User: A lone proline, flanked by an aspartate and a threonine, marks the site I am looking at on bacterial ATP synthase subunit delta. What does a minibinder need to fit there?

The target sequence is: MANLSSQKYSNIARPYALAAFEVASKKQQLAEWKAFLDSASDIANDPTVSKLLTNPEMTAQRLNALFSEVLASLLDDERRNFLRLLAQNQRLMVLPEIAELYRAYLAKLEKISSVRIITAIEITNEIKQNLARALTKRMQREVTIECEINPSILGGAIIHIGDRVIDGSIRGKLTRLYTNLTS

The starting 69-residue binder is: MSEKEKIRRRATILTKLMMYAERKIEEGDEYIDDGKELKRLLEKNLRKLRKNNPAVYREFLKIYAEAQQ

In silico complex, binder last:
């Protein structure tokens, strides 16, 4: 798909992608919606279908029938309604951008659900599990914890959540104190 | 995604589209003309694929033949 076409539809696609992601999150069907949107995007990107999407003789009803039958194994009532809404609003050609945004939202969720913890010494599996439980409760989502040992932090922990860093190490505390005393 | 997976996905969609078109023609309902037009367009694009992207074309033939069993 050409980059210019993708850029043209991004603003139109965003509300649909957000709605899909919200429904999928609420129903705990993030993977099912991904499969549905990826397949729907593949149909919309097919050169034959792309011609039909721009054909003024193709009604919303006819396009909805095509997409719904080809995607039948991936549909439930909500995904069927999603297709019908896009067809009625003449927005089926936006499906590739919707799928792209949805995948970006999934990638972001995975990133902020991935926690890397750096400690000066190895922690026990019990402590690791307690940390996972506490973080899951605090962040209100299941997290994956990766532990790393770096004795140079002297003690405490450095916690990475996506791009965010919480530096609770003894090294970090001493560095900040030094900086404050010399400024 | 691997190149092999991309080829399989494209070929799978082509197979589903062809089968949809053939079903509409066979059923003879209000969508019969849609089926005929879709099949004609798919065959035109498949001739282009045979020349321009034979890997996808061959995978389509394989998947389509399996679906006919």
């Amino acid at each position: 798909m050409a980059n210019l076409s993708s850029q043209k539809y991004s603003n139109i696609a965003r509300p649909y992608a957000l709605a899909a992601f919200e429904v999928a999150s609420k129903k705990q069907q993030l993977a099912e919606w991904k499969a549905f949107l990826d397949s729907a995007s593949d149909i919309a990107n097919d050169p034959t279908v792309s011609k039909l999407l721009t054909n003024p003789e193709m009604t919303a009803q006819r396009l909805n029938a095509l997409f719904s039958e080809v995607l039948a194994s991936l549909l439930d009532d909500e995904r069927r309604n999603f297709l019908r809404l896009l067809a009625q609003n003449q927005r089926l050609m936006v499906l590739p951008e919707i799928a792209e945004l949805y995948r970006a939202y999934l990638a972001k969720l995975e990133k902020i659900s991935s926690v890397r913890i750096i400690t000066a010494i190895e922690i026990t599996n019990e402590i690791k599990q307690n940390l996972a439980r506490a973080l899951t409760k605090r962040m209100q989502r299941e997290v994956t914890i990766e532990c790393e040992i770096n004795p140079s932090i002297l003690g405490g922990a450095i916690i990475h959540i996506g791009d965010r860093v919480i530096d609770g190490s003894i090294r970090g505390k001493l560095t900040r104190l030094y900086t404050n005393l010399t400024s | 995604m691997s190149e092999k997976e991309k080829i399989r996905r494209r070929a799978t969609i082509l197979t589903k589209l062809m089968m949809y078109a053939e079903r509409k023609i066979e059923e003879g309902d209000e969508y019969i003309d849609d089926g005929k037009e879709l099949k004609r367009l798919l065959e035109k694009n498949l001739r282009k694929l045979r020349k321009n992207n034979p890997a996808v074309y061959r995978e389509f033939l394989k998947i389509y033949a399996e679906a006919q069993q």

Reply: Each trial can be judged against the parent, meaning the best design up to that point. All structures and binding effects here are computed rather than measured, so they may be mistaken.

User: How does changing the binder's asparagine 45 to histidine alter the interaction?

Reply: The predicted interaction is diminished. Asn45, in the binder's second helix, hydrogen-bonds to target Thr48. Histidine gives up that bond and rests against target Pro47 instead. The rigid ring probably cannot place a polar atom where the amide does, and touching the proline seems poor compensation. The parent keeps Asn45.

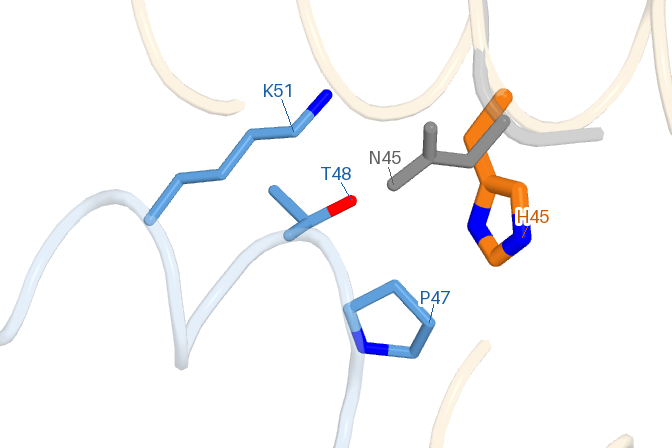
Asparagine 45 to histidine, with the old side chain in gray, the new one in orange, and target Pro47, Thr48 and Lys51 in blue. These views use one predicted model apiece and draw its polar contacts as dashes; the description keeps to bonds found in a majority of the models.

User: Would aspartate 34 to arginine count as an affinity-maturing mutation?

Reply: No, it is predicted to erode affinity. Asp34, also in the second helix, forms a salt bridge with target Arg62. The new arginine still lies against Arg62, but now two positive charges meet, which likely explains the decline. Binder Tyr20 also loses touch with target Val70, and binder Tyr31 loses its hydrogen bond to target Gln61. Asp34 stays.

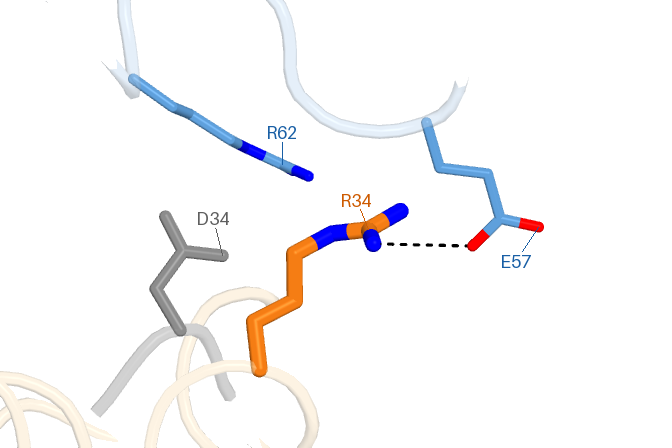
Aspartate 34 to arginine, shown with target Glu57 and Arg62.

User: Does lysine 24 to serine favour or disfavour binding?

Reply: It strongly disfavours binding in the prediction. Lys24 reaches from the first helix to form a salt bridge with target Glu69. Serine is uncharged and much shorter, so it presumably cannot replace that pairing. The variant has no reliable placement on the target, leaving its contacts unknown, and it is dropped.

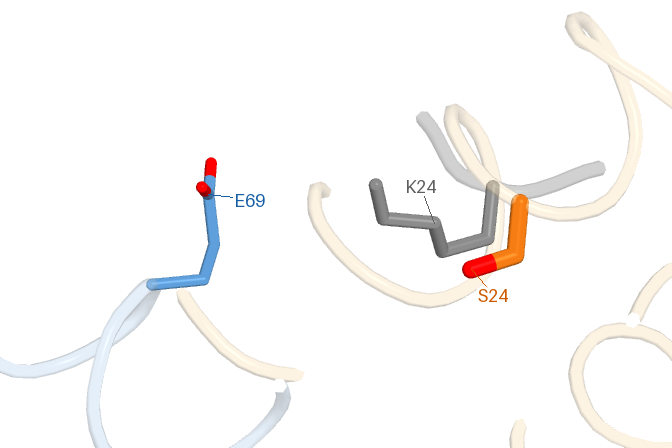
Lysine 24 to serine, shown with target Glu69.

User: Is the leucine 14 to phenylalanine variant worse at binding than the parent?

Reply: Yes, it is predicted to be far worse. Leu14, in the first helix, only grazes target Asp46, and the variant yields no trustworthy complex. So faint a contact does not explain so large a loss. A bulky ring might crowd the interface or disturb the binder's own packing, but that is conjecture. Leu14 remains.

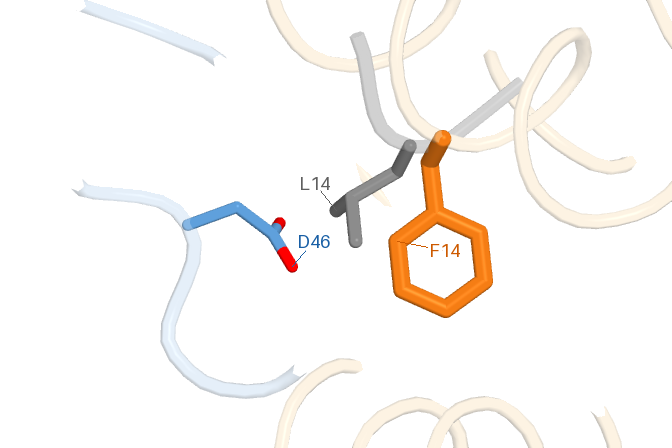
Leucine 14 to phenylalanine, shown with target Asp46.

User: What is your best estimate for leucine 17 to glutamine: does it strengthen, weaken or preserve binding?

Reply: It weakens binding greatly, by this estimate. Leu17, in the first helix, sits against target Asp46 and Val49. With glutamine there, the binder's position becomes uncertain. A likely reason is that an amide gives up favourable contact with water and gets little back from a nonpolar neighbour such as valine. The parent is unchanged.

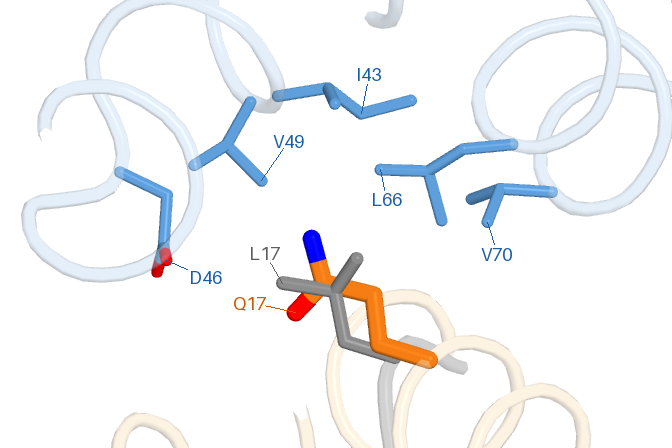
Leucine 17 to glutamine, shown with target Ile43, Asp46, Val49, Leu66 and Val70.

User: Do tyrosine 31 to phenylalanine and leucine 41 to valine, made together, leave binding better or worse?

Reply: Much worse, as modelled. Tyr31, in a binder loop, hydrogen-bonds to target Gln61 and lies against Arg62 and Ala65. Binder Leu41, in the second helix, contacts target Thr48. Phenylalanine lacks the tyrosine hydroxyl, while valine is shorter than leucine and branches nearer the backbone. No dependable arrangement emerges for the pair, and this trial cannot apportion the loss between them. Neither is kept.

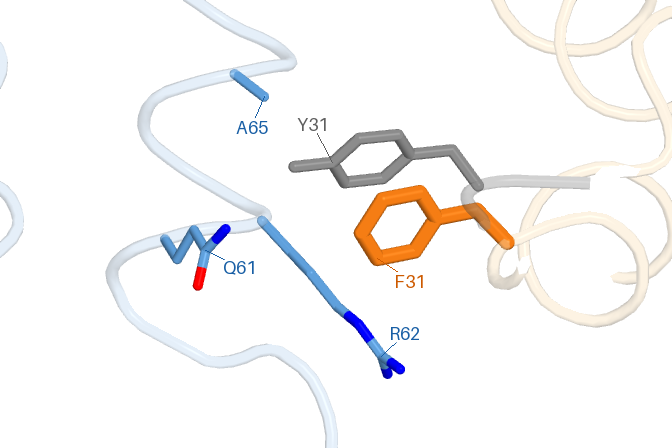
Tyrosine 31 to phenylalanine, shown with target Gln61, Arg62 and Ala65.

User: How does leucine 41 to alanine, on its own, alter the interaction?

Reply: The computed interaction is diminished. Where leucine rests against target Thr48, alanine hardly reaches it. Alanine suits a helix well, so the cost more plausibly comes from lost contact surface than from a disturbed backbone. The parent retains leucine.

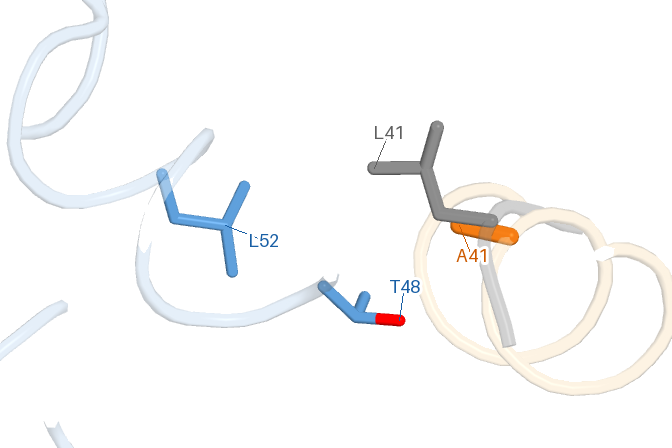
Leucine 41 to alanine, shown with target Thr48 and Leu52.

User: Would tyrosine 20 to alanine mature affinity?

Reply: No, predicted affinity erodes sharply. Tyr20 projects from the first helix across target Leu66, Glu69 and Val70. A methyl group can cover little of this largely nonpolar patch, which is the probable cause, although the variant's complex is too uncertain to inspect. The mutation is set aside.

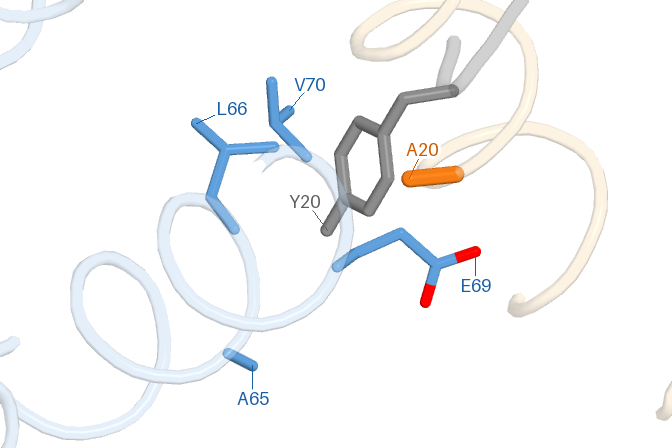
Tyrosine 20 to alanine, shown with target Ala65, Leu66, Glu69 and Val70.

User: Comment on whether leucine 41 to isoleucine favours or disfavours binding.

Reply: It is predicted to disfavour binding heavily. The parent's leucine contacts target Thr48, whereas the isoleucine variant cannot be placed with confidence. The two residues are isomers, so shape is the likely issue. Isoleucine branches right beside the backbone, as does the valine in the earlier pair, and such bulk may fit this helical position less well than even a small alanine. The parent stands.

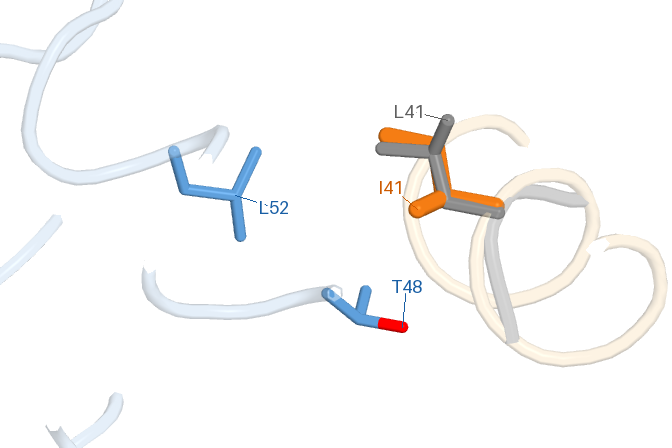
Leucine 41 to isoleucine, with the variant laid onto the parent's pose beside target Thr48 and Leu52.

User: Is the tyrosine 20 to isoleucine variant worse than the parent?

Reply: No, its predicted binding is about equivalent. Isoleucine keeps contact with target Leu66 and Glu69 but not Val70. Elsewhere, binder Arg9 gains packing and a hydrogen bond to the backbone at target Asp38, and binder Lys16 bonds to the backbone of target Val70. In exchange, binder Leu17 leaves target Asp46, binder Lys24 loses its salt bridge to Glu69, and binder Tyr31 loses its bond to Gln61.

Set beside alanine, this suggests that position 20 needs hydrophobic bulk more than an aromatic ring. It also suggests that the Lys24 bridge can be offset, so its loss may not fully explain the serine result. With no clear gain, Tyr20 stays.

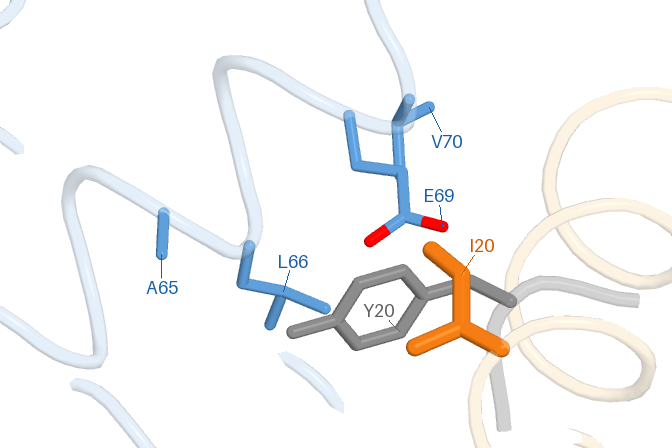
Tyrosine 20 to isoleucine, shown with target Ala65, Leu66, Glu69 and Val70.

User: Would you expect leucine 17 to alanine to strengthen, weaken or preserve binding?

Reply: It is expected to weaken binding severely. The mutation trims away the side chain that meets target Asp46 and Val49, and no credible docking remains. Since both a small residue and a polar one fare badly, this position appears to need size and hydrophobicity together. Leu17 is retained.

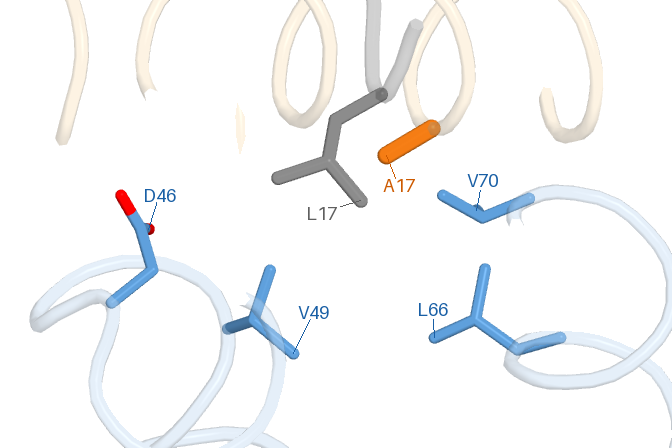
Leucine 17 to alanine, shown with target Asp46, Val49, Leu66 and Val70.

User: Tell me whether leucine 41 to methionine leaves binding better or worse.

Reply: Better, according to the prediction. Methionine keeps leucine's contact with target Thr48 and extends to Lys51 and Leu52. Its long, flexible, unbranched chain seems to reach surface that alanine cannot, without the bulk that isoleucine and valine carry near the backbone. This variant becomes the parent.

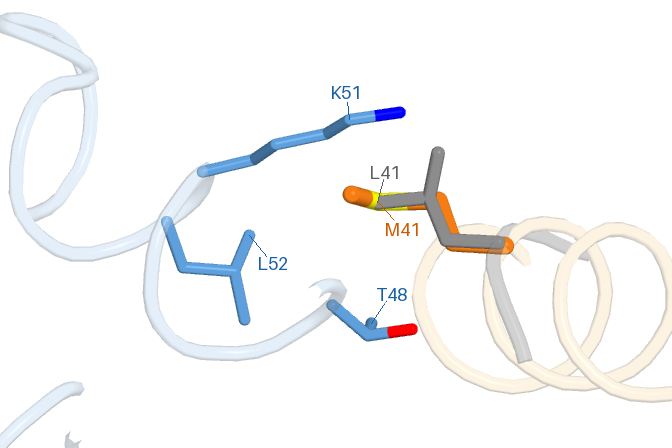
Leucine 41 to methionine, shown with target Thr48, Lys51 and Leu52.

User: How does isoleucine 13 to alanine alter the interaction?

Reply: The predicted interaction is greatly enhanced. Ile13, in the first helix, touches target Asp42 and Ile43, while alanine touches only Asp42. However, binder Leu17 now reaches Ile43, and binder Arg9 settles against Asp42, already its salt-bridge partner.

Removing a branched side chain may let the helix seat more snugly. That apparently outweighs the drawbacks: binder Arg23 loses its salt bridge to target Glu69, and Arg9 comes near the like-charged target Arg103. Ala13 joins Met41 in the parent.

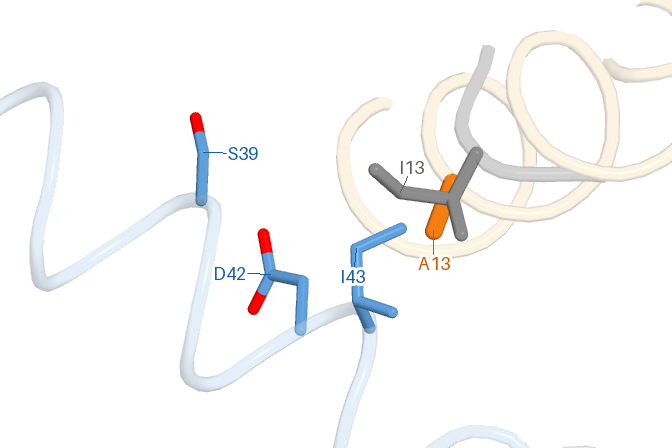
Isoleucine 13 to alanine, shown with target Ser39, Asp42 and Ile43.

User: Is lysine 16 to tyrosine an affinity-maturing change?

Reply: No, it erodes the computed affinity. Lys16, in the first helix, lies against target Val70, which tyrosine merely brushes. Lysine's flexible hydrocarbon stem can serve as a packing surface, and a rigid ring may be unable to follow the same path. Lys16 stays.

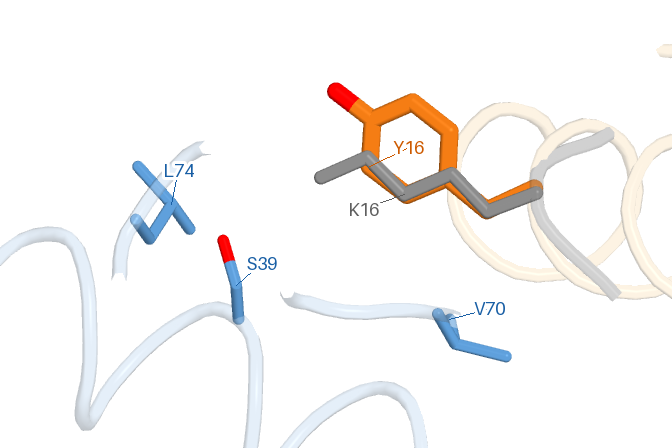
Lysine 16 to tyrosine, shown with target Ser39, Val70 and Leu74.

User: Do methionine 19 to leucine and asparagine 45 to glutamine together favour or disfavour binding?

Reply: They are predicted to favour it. Position 19, in the first helix, has no consistent contact with the target as either residue. At position 45, glutamine preserves the hydrogen bond to target Thr48, adds one to Asp46 and rests against Pro47. Unlike histidine, it keeps the amide and offers it on a longer arm. That makes Gln45 a plausible contributor, but neither mutation is tried alone, and Leu19 could act through the binder's fold. Both are carried forward.

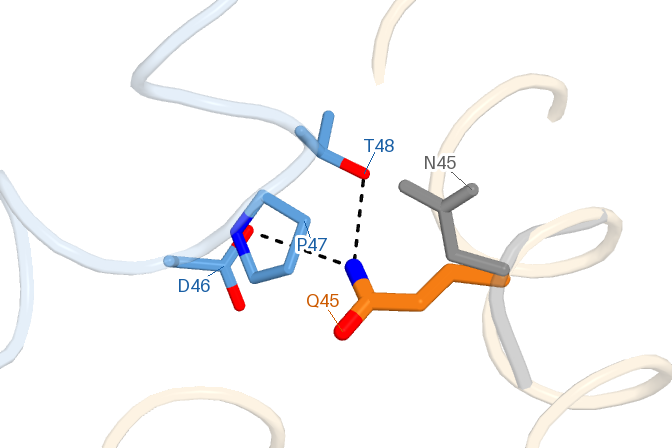
Asparagine 45 to glutamine, shown with target Asp46, Pro47 and Thr48.

User: Which design comes out best overall?

Reply: The one combining Ala13, Leu19, Met41 and Gln45. It is predicted to bind far better than the starting design, with a confidently modelled interface.

Its sequence is: MSEKEKIRRRATALTKLMLYAERKIEEGDEYIDDGKELKRMLEKQLRKLRKNNPAVYREFLKIYAEAQQ

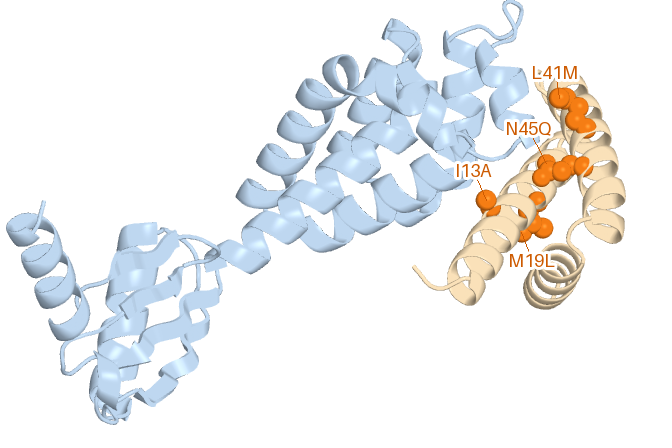
The whole final complex, with the target in pale blue, the binder in pale orange, and side chains that differ from the start as orange spheres.

User: What does this target want from a binder, then?

Reply: The predictions favour a hydrophobic centre on the binder's first helix: Leu17 against target Ile43, Asp46 and Val49, and tyrosine or isoleucine at position 20 against target Leu66 and Glu69. Nearby, they prefer a small alanine at 13 and a flexible lysine at 16. On the second helix, they favour an unbranched methionine at 41 and an amide at 45 that bonds to target Thr48, with glutamine supported only alongside Leu19.

Around these, the preferred design pairs binder Lys24 with target Glu69, binder Asp34 with target Arg62, and binder Tyr31 with target Gln61. The predictions argue against alanine at 17, 20 or 41, glutamine at 17, serine at 24, positive charge at 34, branching near the backbone at 41, and the rings tried at 14, 16 and 45.